# Fitting an antibody Fv to a lipoyl-binding domain

A protein surface that mixes charged, polar and nonpolar groups poses a problem of exchange. Each polar group that a binder covers gives up water and needs a new partner, while each nonpolar patch needs a complementary shape. Here an antibody Fv faces such a surface on a lipoyl-binding domain-containing protein from Eubacteriales. All structures and binding outcomes below are computed predictions, with no measurements behind them.

Target sequence: MVKIFKLPKMGSTMKEGTVGKYLVAVGDKVSEGDFLYEVETDKITNQVESDMKGYVRKLLVEEGTLVACQTPVLILSEDENEDIATYL

Starting Fv: VH: QVQLVQSGAEVKKPGSSVKVSCKASGGTFSDYVYSWVRQAPGQGLEYLGYIRADNDRPNYNEKFKGRVTITADKSTSTAYMELSSLRSEDTAVYYCARNDRPGNSGDGAMGVWGQGTMVTVSS VL: DVVMTQSPLSLPVTLGQPASISCRSSQSLVSPYGDIMLNWFQQRPGQSPRRLIYKASNRASGVPDRFSGSGSGTDFTLKISRVEAEDVGVYYCMQNLFTPPTFGQGTKLEIK

Predicted starting complex, target first:
């Protein structure tokens, strides 16, 4: 199973946010509930958690980049060798 | 049974630096996140930052960015926190804390604590 | 930073009676996935903090079942069903949804 984590909407009026620090690196194994990356809005920074276990396959947005909500940020897969080419 | 044993109390002059150690035993050192929290005398708890030992990436409270450095040494299973440009208001007990499960999950946060290290800053 | 406000700040309790501690956050602590990122810590006199509750209502390993947590959004409560002498200390709530994690100012529980 492959999952693309996107910039979450953290309020009804939020249109965009900055990808802050990644809290994981490509190749890391994560569990459900592990924090993956930070999202910055004004002076508040959220931590985005994983809702599944798996392996970090790709970081899609450079740290410090302002992107729209729902922009793909990170690819996770349950199998570390799973083909993700169609998601790139 | 995991234990976090911190270095001993220190007395420092204003303007100097202090480096507190936190030696971990039990479990695989690199599987965990190590956080630093301080408590001024008679005061509450204040977060400084953490390091994920497997990727050697620190994360700092912006209040202390530029003065705090958090590192990890896998060969000695020891995390470190260094605070520079010390002031009298930095007088506090400094704690290390570890997640009580591998990774950086919210439900494991700060589940295991060291004994604390008293740092006194006085002229 | 997210402000965590505890009440009361001082809580004298008779042995064997219930105790209740409130914590309010300046922002909702519900993650985009529905997790409630609120924790409770106990600090006995002269000791390090000890985690009691995570995700608002889950007891940490080894915590007696007389401790319970509840709440969602911005309002949270820690309850002790029957206070024992060993429960003397300062109780802190902490949020870890937002960076930096922040603590409440503490509630000192004393036996009267």
């Amino acid at each position: 199973m492959v999952k693309i984590f996107k910039l979450p909407k953290m309020g009804s009026t939020m249109k965009e946010g900055t990808v802050g620090k990644y809290l994981v690196a490509v190749g890391d194994k994560v569990s459900e509930g592990d924090f993956l990356y930070e999202v910055e809005t004004d002076k508040i920074t959220n931590q985005v958690e994983s809702d599944m276990k798996g392996y970090v396959r790709k970081l899609l947005v450079e740290e410090g980049t302002l992107v729209a909500c729902q922009t793909p940020v990170l690819i996770l897969s349950e199998d570390e060798n799973e083909d993700i080419a169609t998601y790139l | 049974q995991v234990q976090l044993v911190q270095s001993g109390a220190e007395v420092k002059k204003p303007g100097s630096s202090v480096k507190v150690s936190c030696k971990a035993s039990g479990g695989t050192f690199s599987d965990y996140v190590y956080s630093w929290v301080r408590q001024a005398p008679g005061q509450g708890l204040e977060y400084l930052g953490y390091i994920r030992a497997d990727n050697d990436r620190p994360n700092y409270n912006e209040k202390f960015k530029g003065r705090v450095t958090i590192t990890a040494d896998k060969s000695t299973s020891t995390a470190y926190m260094e605070l520079s440009s010390l002031r009298s208001e930095d007088t506090a007990v400094y704690y290390c804390a570890r997640n009580d499960r591998p990774g950086n999950s919210g439900d494991g946060a700060m589940g295991v604590w060291g004994q604390g290290t008293m740092v006194t800053v006085s002229s | 930073d997210v402000v965590m406000t505890q009440s009361p700040l001082s809580l004298p309790v008779t042995l064997g009676q219930p105790a209740s501690i409130s914590c309010r956050s300046s922002q909702s602590l519900v993650s985009p996935y529905g997790d409630i990122m609120l924790n409770w810590f106990q600090q006995r006199p002269g000791q390090s903090p000890r985690r009691l509750i995570y995700k608002a209502s889950n007891r940490a390993s080894g915590v007696p079942d007389r401790f319970s947590g509840s709440g969602s959004g911005t309002d949270f409560t820690l309850k002790i069903s029957r206070v024992e002498a060993e429960d003397v200390g300062v109780y802190y709530c902490m949020q870890n949804l937002f960076t930096p994690p922040t603590f409440g100012q503490g509630t000192k529980l004393e036996i009267k």

HC and LC mark the binder's heavy and light chains, and numbering is sequential along each chain. Each variant is compared with the parent sequence, meaning the best design up to that point.

## 1. HC G106T

HC G106 lies in CDR-H3, and its contacts are unknown because the starting Fv has no reliable placement on the target. With G106T, the binder likely ranks below the parent sequence. Placement stays uncertain, so no contact explains the result, and glycine is kept.

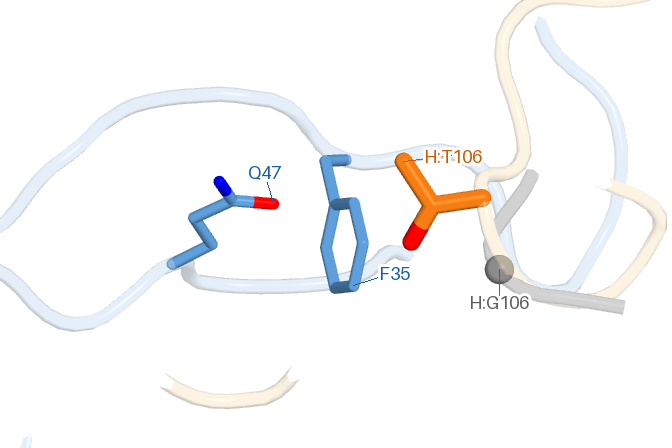
HC G106T near target F35 and Q47, with the old side chain gray, the new one orange and target residues blue. The close-ups each come from a single predicted structure, whose polar contacts are dashed; only those that persist from model to model count as bonds in the text.

## 2. HC G103A

This mutation adds a methyl group to another CDR-H3 glycine with undefined contacts. Set against the parent sequence, the variant is predicted to be worse. It too lacks a dependable pose. The loop may need glycine's conformational freedom, and G103 stays.

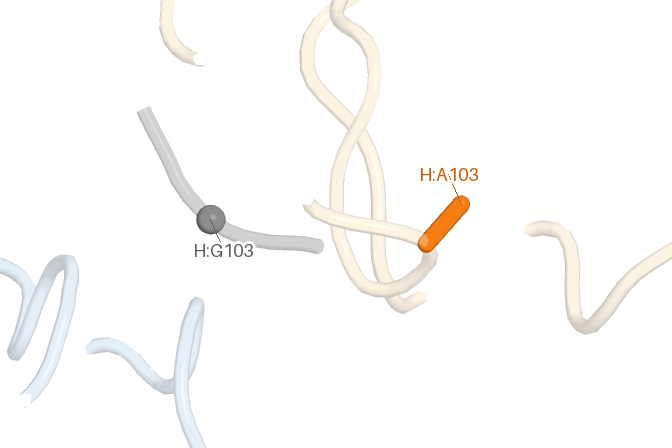
HC G103A, with the old binder overlaid on the new pose and no target residue close enough to draw.

## 3. LC Y33A

LC Y33, in CDR-L1, also has no assignable partners. Carrying Y33A, the binder is expected to attach more firmly. The complex now has a credible pose, with alanine resting against target E49, which suggests that the tyrosine ring is too bulky here. This variant becomes the parent sequence.

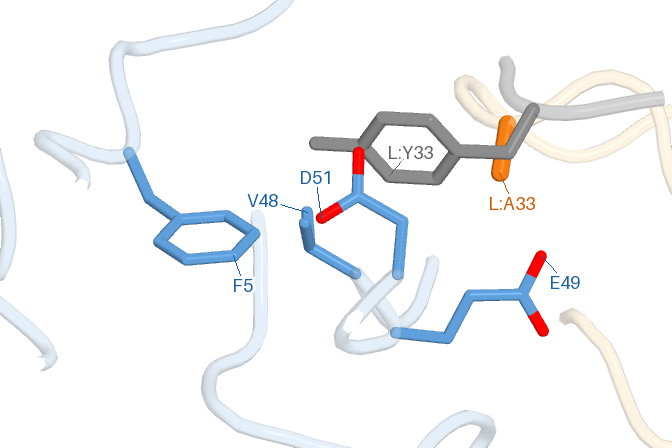
LC Y33A with target F5, V48, E49 and D51.

## 4. HC N104G/LC L97Y

HC N104 in CDR-H3 hydrogen-bonds to target F35, backbone to backbone. LC L97 in CDR-L3 does the same with target Q47 and touches target N46. After both mutations, modelled binding moves downward, and the pose becomes uncertain. Glycine may loosen one loop or tyrosine may crowd the other, but their effects cannot be separated. Neither is kept.

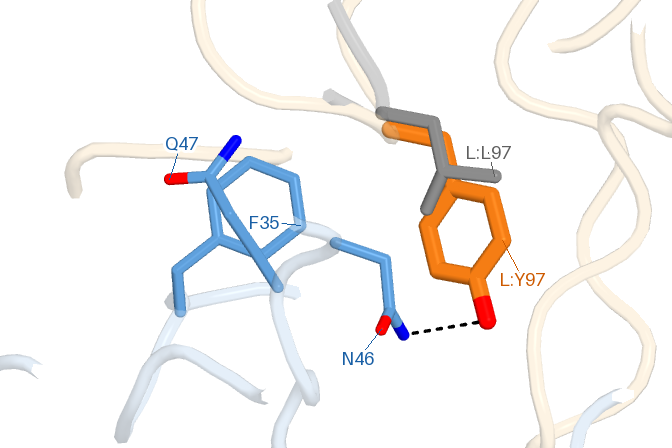
LC L97Y with target F35, N46 and Q47.

## 5. LC T99G

LC T99 in CDR-L3 hydrogen-bonds to target E38, lies against target T45 and pairs with its backbone. Computationally, T99G compares very unfavorably with the parent sequence, and no reliable pose remains. Glycine lacks both the hydroxyl and the methyl group, and its flexibility probably undermines the backbone pairing as well. Threonine stays.

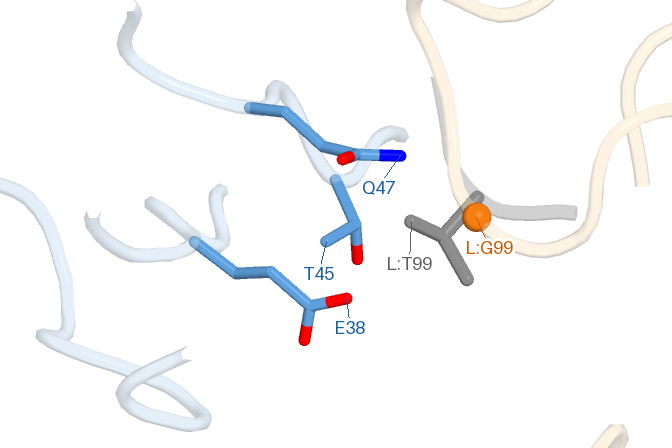
LC T99G with target E38, T45 and Q47.

## 6. LC D35N

LC D35 in CDR-L1 presses against target E49, bringing negative charges together. With D35N, the binder likely ranks above the parent sequence. Asparagine has nearly the same shape but is neutral, and it hydrogen-bonds to E49. Exchanging repulsion for attraction plausibly explains the gain, and the mutation is carried forward.

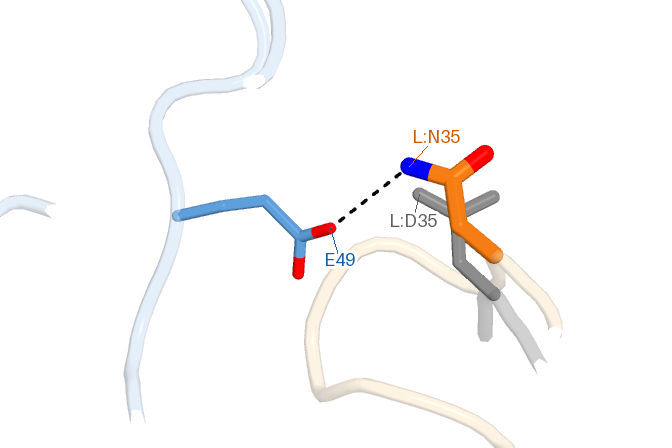
LC D35N beside target E49.

## 7. HC G106P/LC L97P

HC G106 pairs with the backbone of target G33, while LC L97 pairs with target Q47 and touches N46. The double proline variant is predicted to be worse than the parent sequence and is set aside.

HC P106 meets target F35 but loses the G33 bond, perhaps because proline has no amide hydrogen. LC P97 keeps its Q47 bond. New packing, of LC P32 against target N46 and V48 and of LC M37 against target E49, apparently does not compensate. Either proline could be responsible.

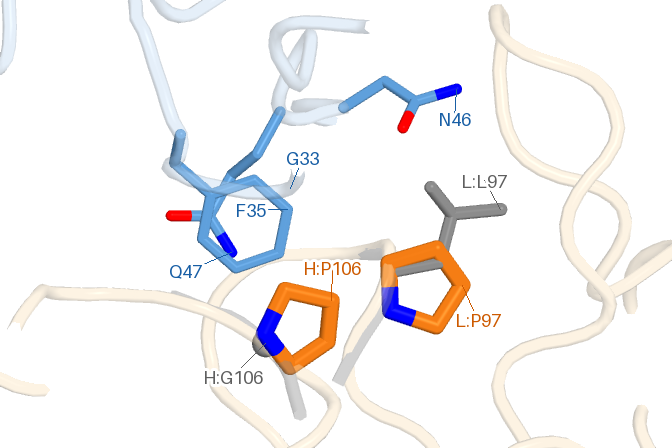
LC L97P and HC G106P with target G33, F35, N46 and Q47.

## 8. HC R101H/LC N35H

HC R101 in CDR-H3 only grazes target E32, whereas LC N35 hydrogen-bonds to target E49. Carrying both histidines, the binder is expected to hold less firmly. HC H101 has no persistent contact, LC H35 still bonds to E49, and LC T99 shifts its packing from target T45 to Q47. These changes single out no cause, and both mutations are dropped.

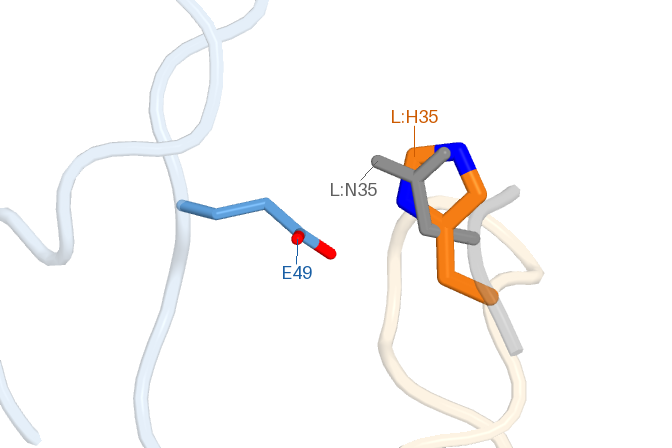
LC N35H beside target E49.

## 9. LC P32I

LC P32 in CDR-L1 rests on target P8 and M10. After P32I, modelled binding stays about level. Isoleucine covers the same residues, and HC R57 gains a hydrogen bond to the backbone of target V24. The proline ring seems dispensable, but without a gain the parent sequence stands.

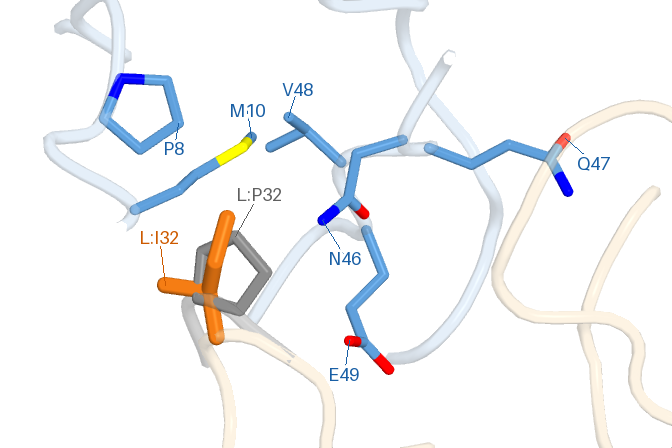
LC P32I with target P8, M10 and N46 through E49.

## 10. LC S31E

LC S31 in CDR-L1 hydrogen-bonds to target E49. In the computation, S31E binds far less favorably than the parent sequence. The variant cannot be placed with confidence, but a likely cause is that a long, negative side chain replaces a small hydroxyl beside a carboxylate. Serine is retained.

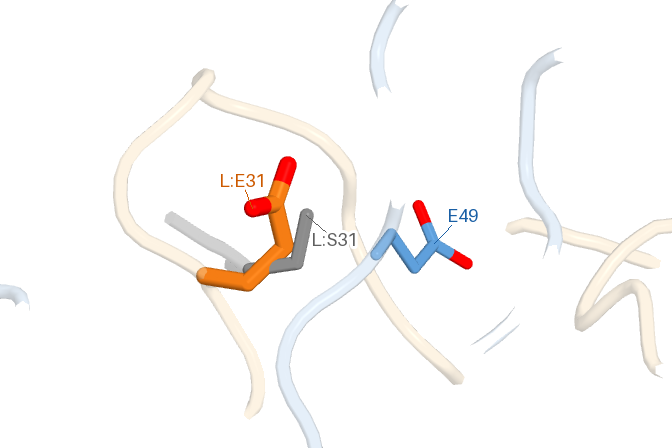
LC S31E beside target E49.

## 11. LC N96D

LC N96 in CDR-L3 bonds through its backbone to target Q47. With N96D, the binder likely ranks below the parent sequence. The bond survives, although LC T99 trades its packing on target T45 for Q47. Added negative charge may be unwelcome near this acidic target, or it may disturb the loop. Asparagine stays.

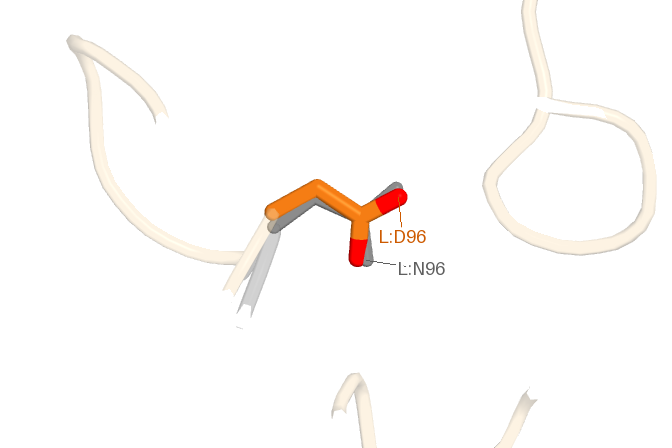
LC N96D, with no target residue near enough to draw.

## 12. HC N59Q

HC N59 in CDR-H2 hydrogen-bonds to target E38. Against the parent sequence, N59Q is predicted to be roughly equivalent. The longer amide instead bonds to target K21 and touches L23, while LC P32 loses contact with target M10. The exchange appears even, and it is not adopted.

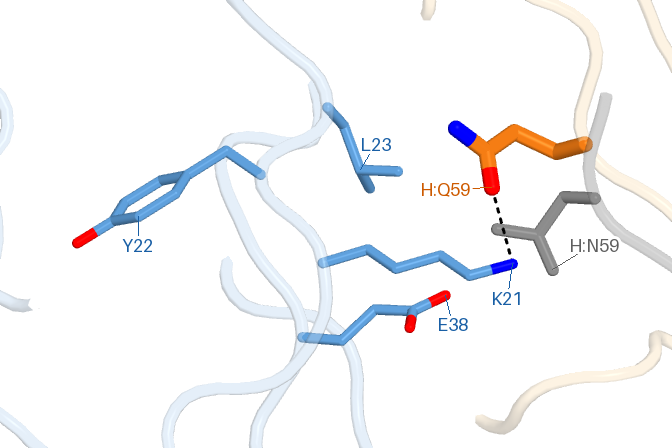
HC N59Q with target K21, Y22, L23 and E38.

## 13. LC A33N/M37Y

In CDR-L1, LC A33 touches target E49 and LC M37 touches target F35. Carrying A33N/M37Y, the binder is expected to attach more firmly. Both new residues lie against E49 and hydrogen-bond to it, and the tyrosine preserves the F35 contact. A fuller set of neutral partners for E49 probably helps, although neither mutation can be credited alone. Both enter the parent sequence.

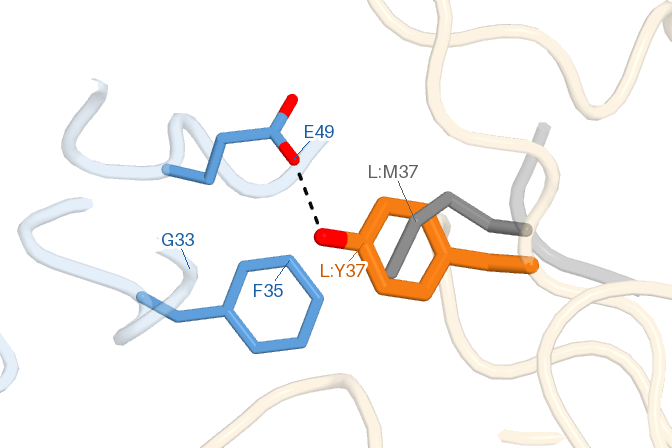
LC M37Y with target G33, F35 and E49.

## 14. LC L97N

In the current parent sequence, LC L97 still pairs with the backbone of target Q47. After L97N, modelled binding falls sharply. Asparagine loses that bond and only brushes target N46 and Q47, though the HC S105 backbone gains a bond to target D34. Because leucine and proline both support the pairing, an aliphatic side chain may help position this backbone. Leucine is kept.

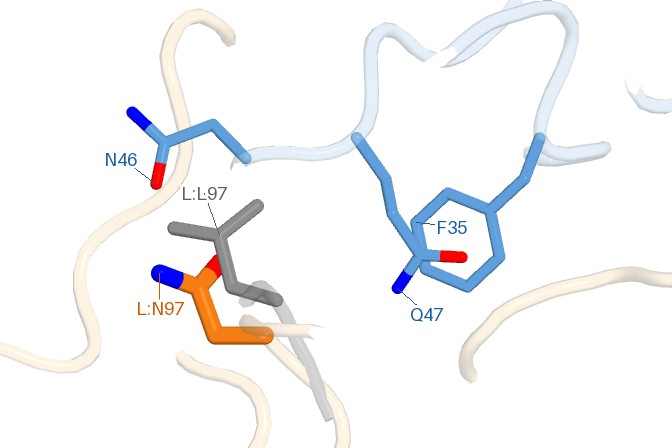
LC L97N with target F35, N46 and Q47.

## 15. HC G103N/LC N33S

HC G103 makes marginal contact with target D34, and LC N33 touches and hydrogen-bonds to target E49. Computationally, the double variant compares unfavorably with the parent sequence and is discarded.

LC S33 keeps both interactions. HC N103 reaches target K29 and V30 and makes backbone bonds with target S31. HC R52 and S105 gain polar contacts with target D34, while HC N104 gives up its pairing with target F35 and bonds to the backbone of target E32. That rearrangement may cost more than the additions repay, though the serine could also contribute.

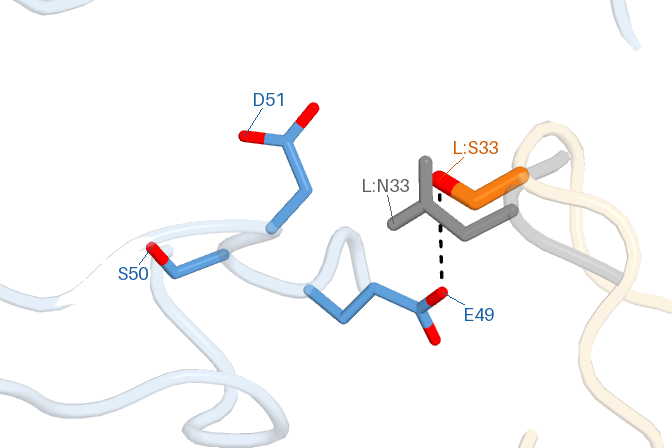
LC N33S with target E49, S50 and D51.

## 16. LC P32H

LC P32 at this stage touches only target P8. With P32H, the binder likely ranks above the parent sequence. Histidine spans target P8 and V48, and HC R52 exchanges a salt bridge with target D28 for a bond to the backbone of target K29. Since isoleucine brings no gain in an earlier background, the flat ring's fit may matter more than bulk. P32H is carried forward.

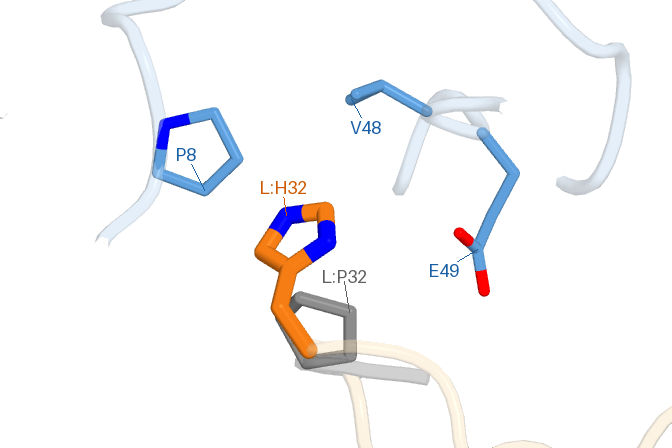
LC P32H with target P8, V48 and E49.

## 17. HC N104F

HC N104 meets target F35 backbone to backbone. Set against the parent sequence, N104F is predicted to be about equal. Phenylalanine keeps the bond and adds packing against target L23 and F35. HC R52 returns from target K29 to D28, and HC R101 forms a salt bridge with target D34. The contacts do not explain the lack of gain, and asparagine is retained.

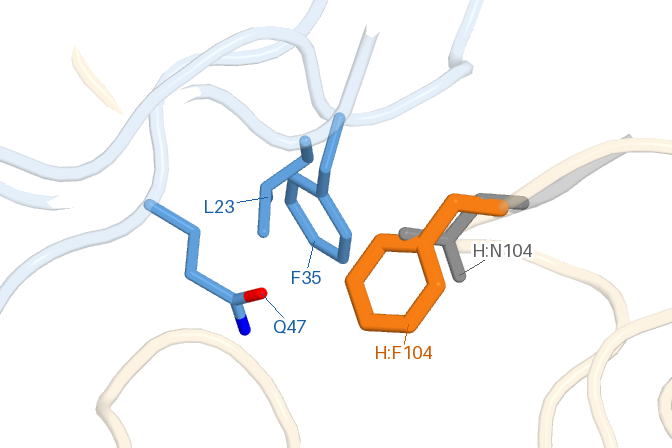
HC N104F with target L23, F35 and Q47.

## What the target asks of a binder

The best design is variant 16, which differs from the start by LC P32H/Y33N/D35N/M37Y. It is predicted to bind far better than the start, with a confidently modelled interface.

Final Fv: VH: QVQLVQSGAEVKKPGSSVKVSCKASGGTFSDYVYSWVRQAPGQGLEYLGYIRADNDRPNYNEKFKGRVTITADKSTSTAYMELSSLRSEDTAVYYCARNDRPGNSGDGAMGVWGQGTMVTVSS VL: DVVMTQSPLSLPVTLGQPASISCRSSQSLVSHNGNIYLNWFQQRPGQSPRRLIYKASNRASGVPDRFSGSGSGTDFTLKISRVEAEDVGVYYCMQNLFTPPTFGQGTKLEIK

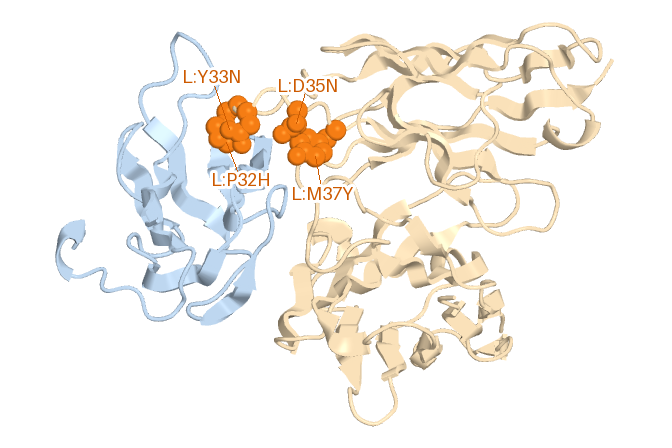
The final complex, with the target pale blue, the binder pale orange and side chains that differ from the start as orange spheres.

The predictions favor neutral hydrogen-bond donors around target E49, supplied by LC S31, N33, N35 and Y37. They also favor histidine at LC 32, lying across target P8 and V48.

Along the target strand from I44 to Q47, they favor preserving the backbone bonds of LC N96, L97 and T99. Leucine is preferred at LC 97, and threonine at LC 99 offers both packing and a hydrogen bond to target E38. LC F98 covers target I44 and N46, while HC R52 and R57 engage the target between V24 and K29, although these positions are untested.

In CDR-H3, the predictions favor glycine at HC 103 and 106, together with backbone pairing to target G33 and F35. HC 104 accepts either asparagine or phenylalanine.

They disfavor acidic side chains at LC 31, 35 and 96, tyrosine at LC 33, and mutations that give up backbone pairing, even when new contacts appear elsewhere.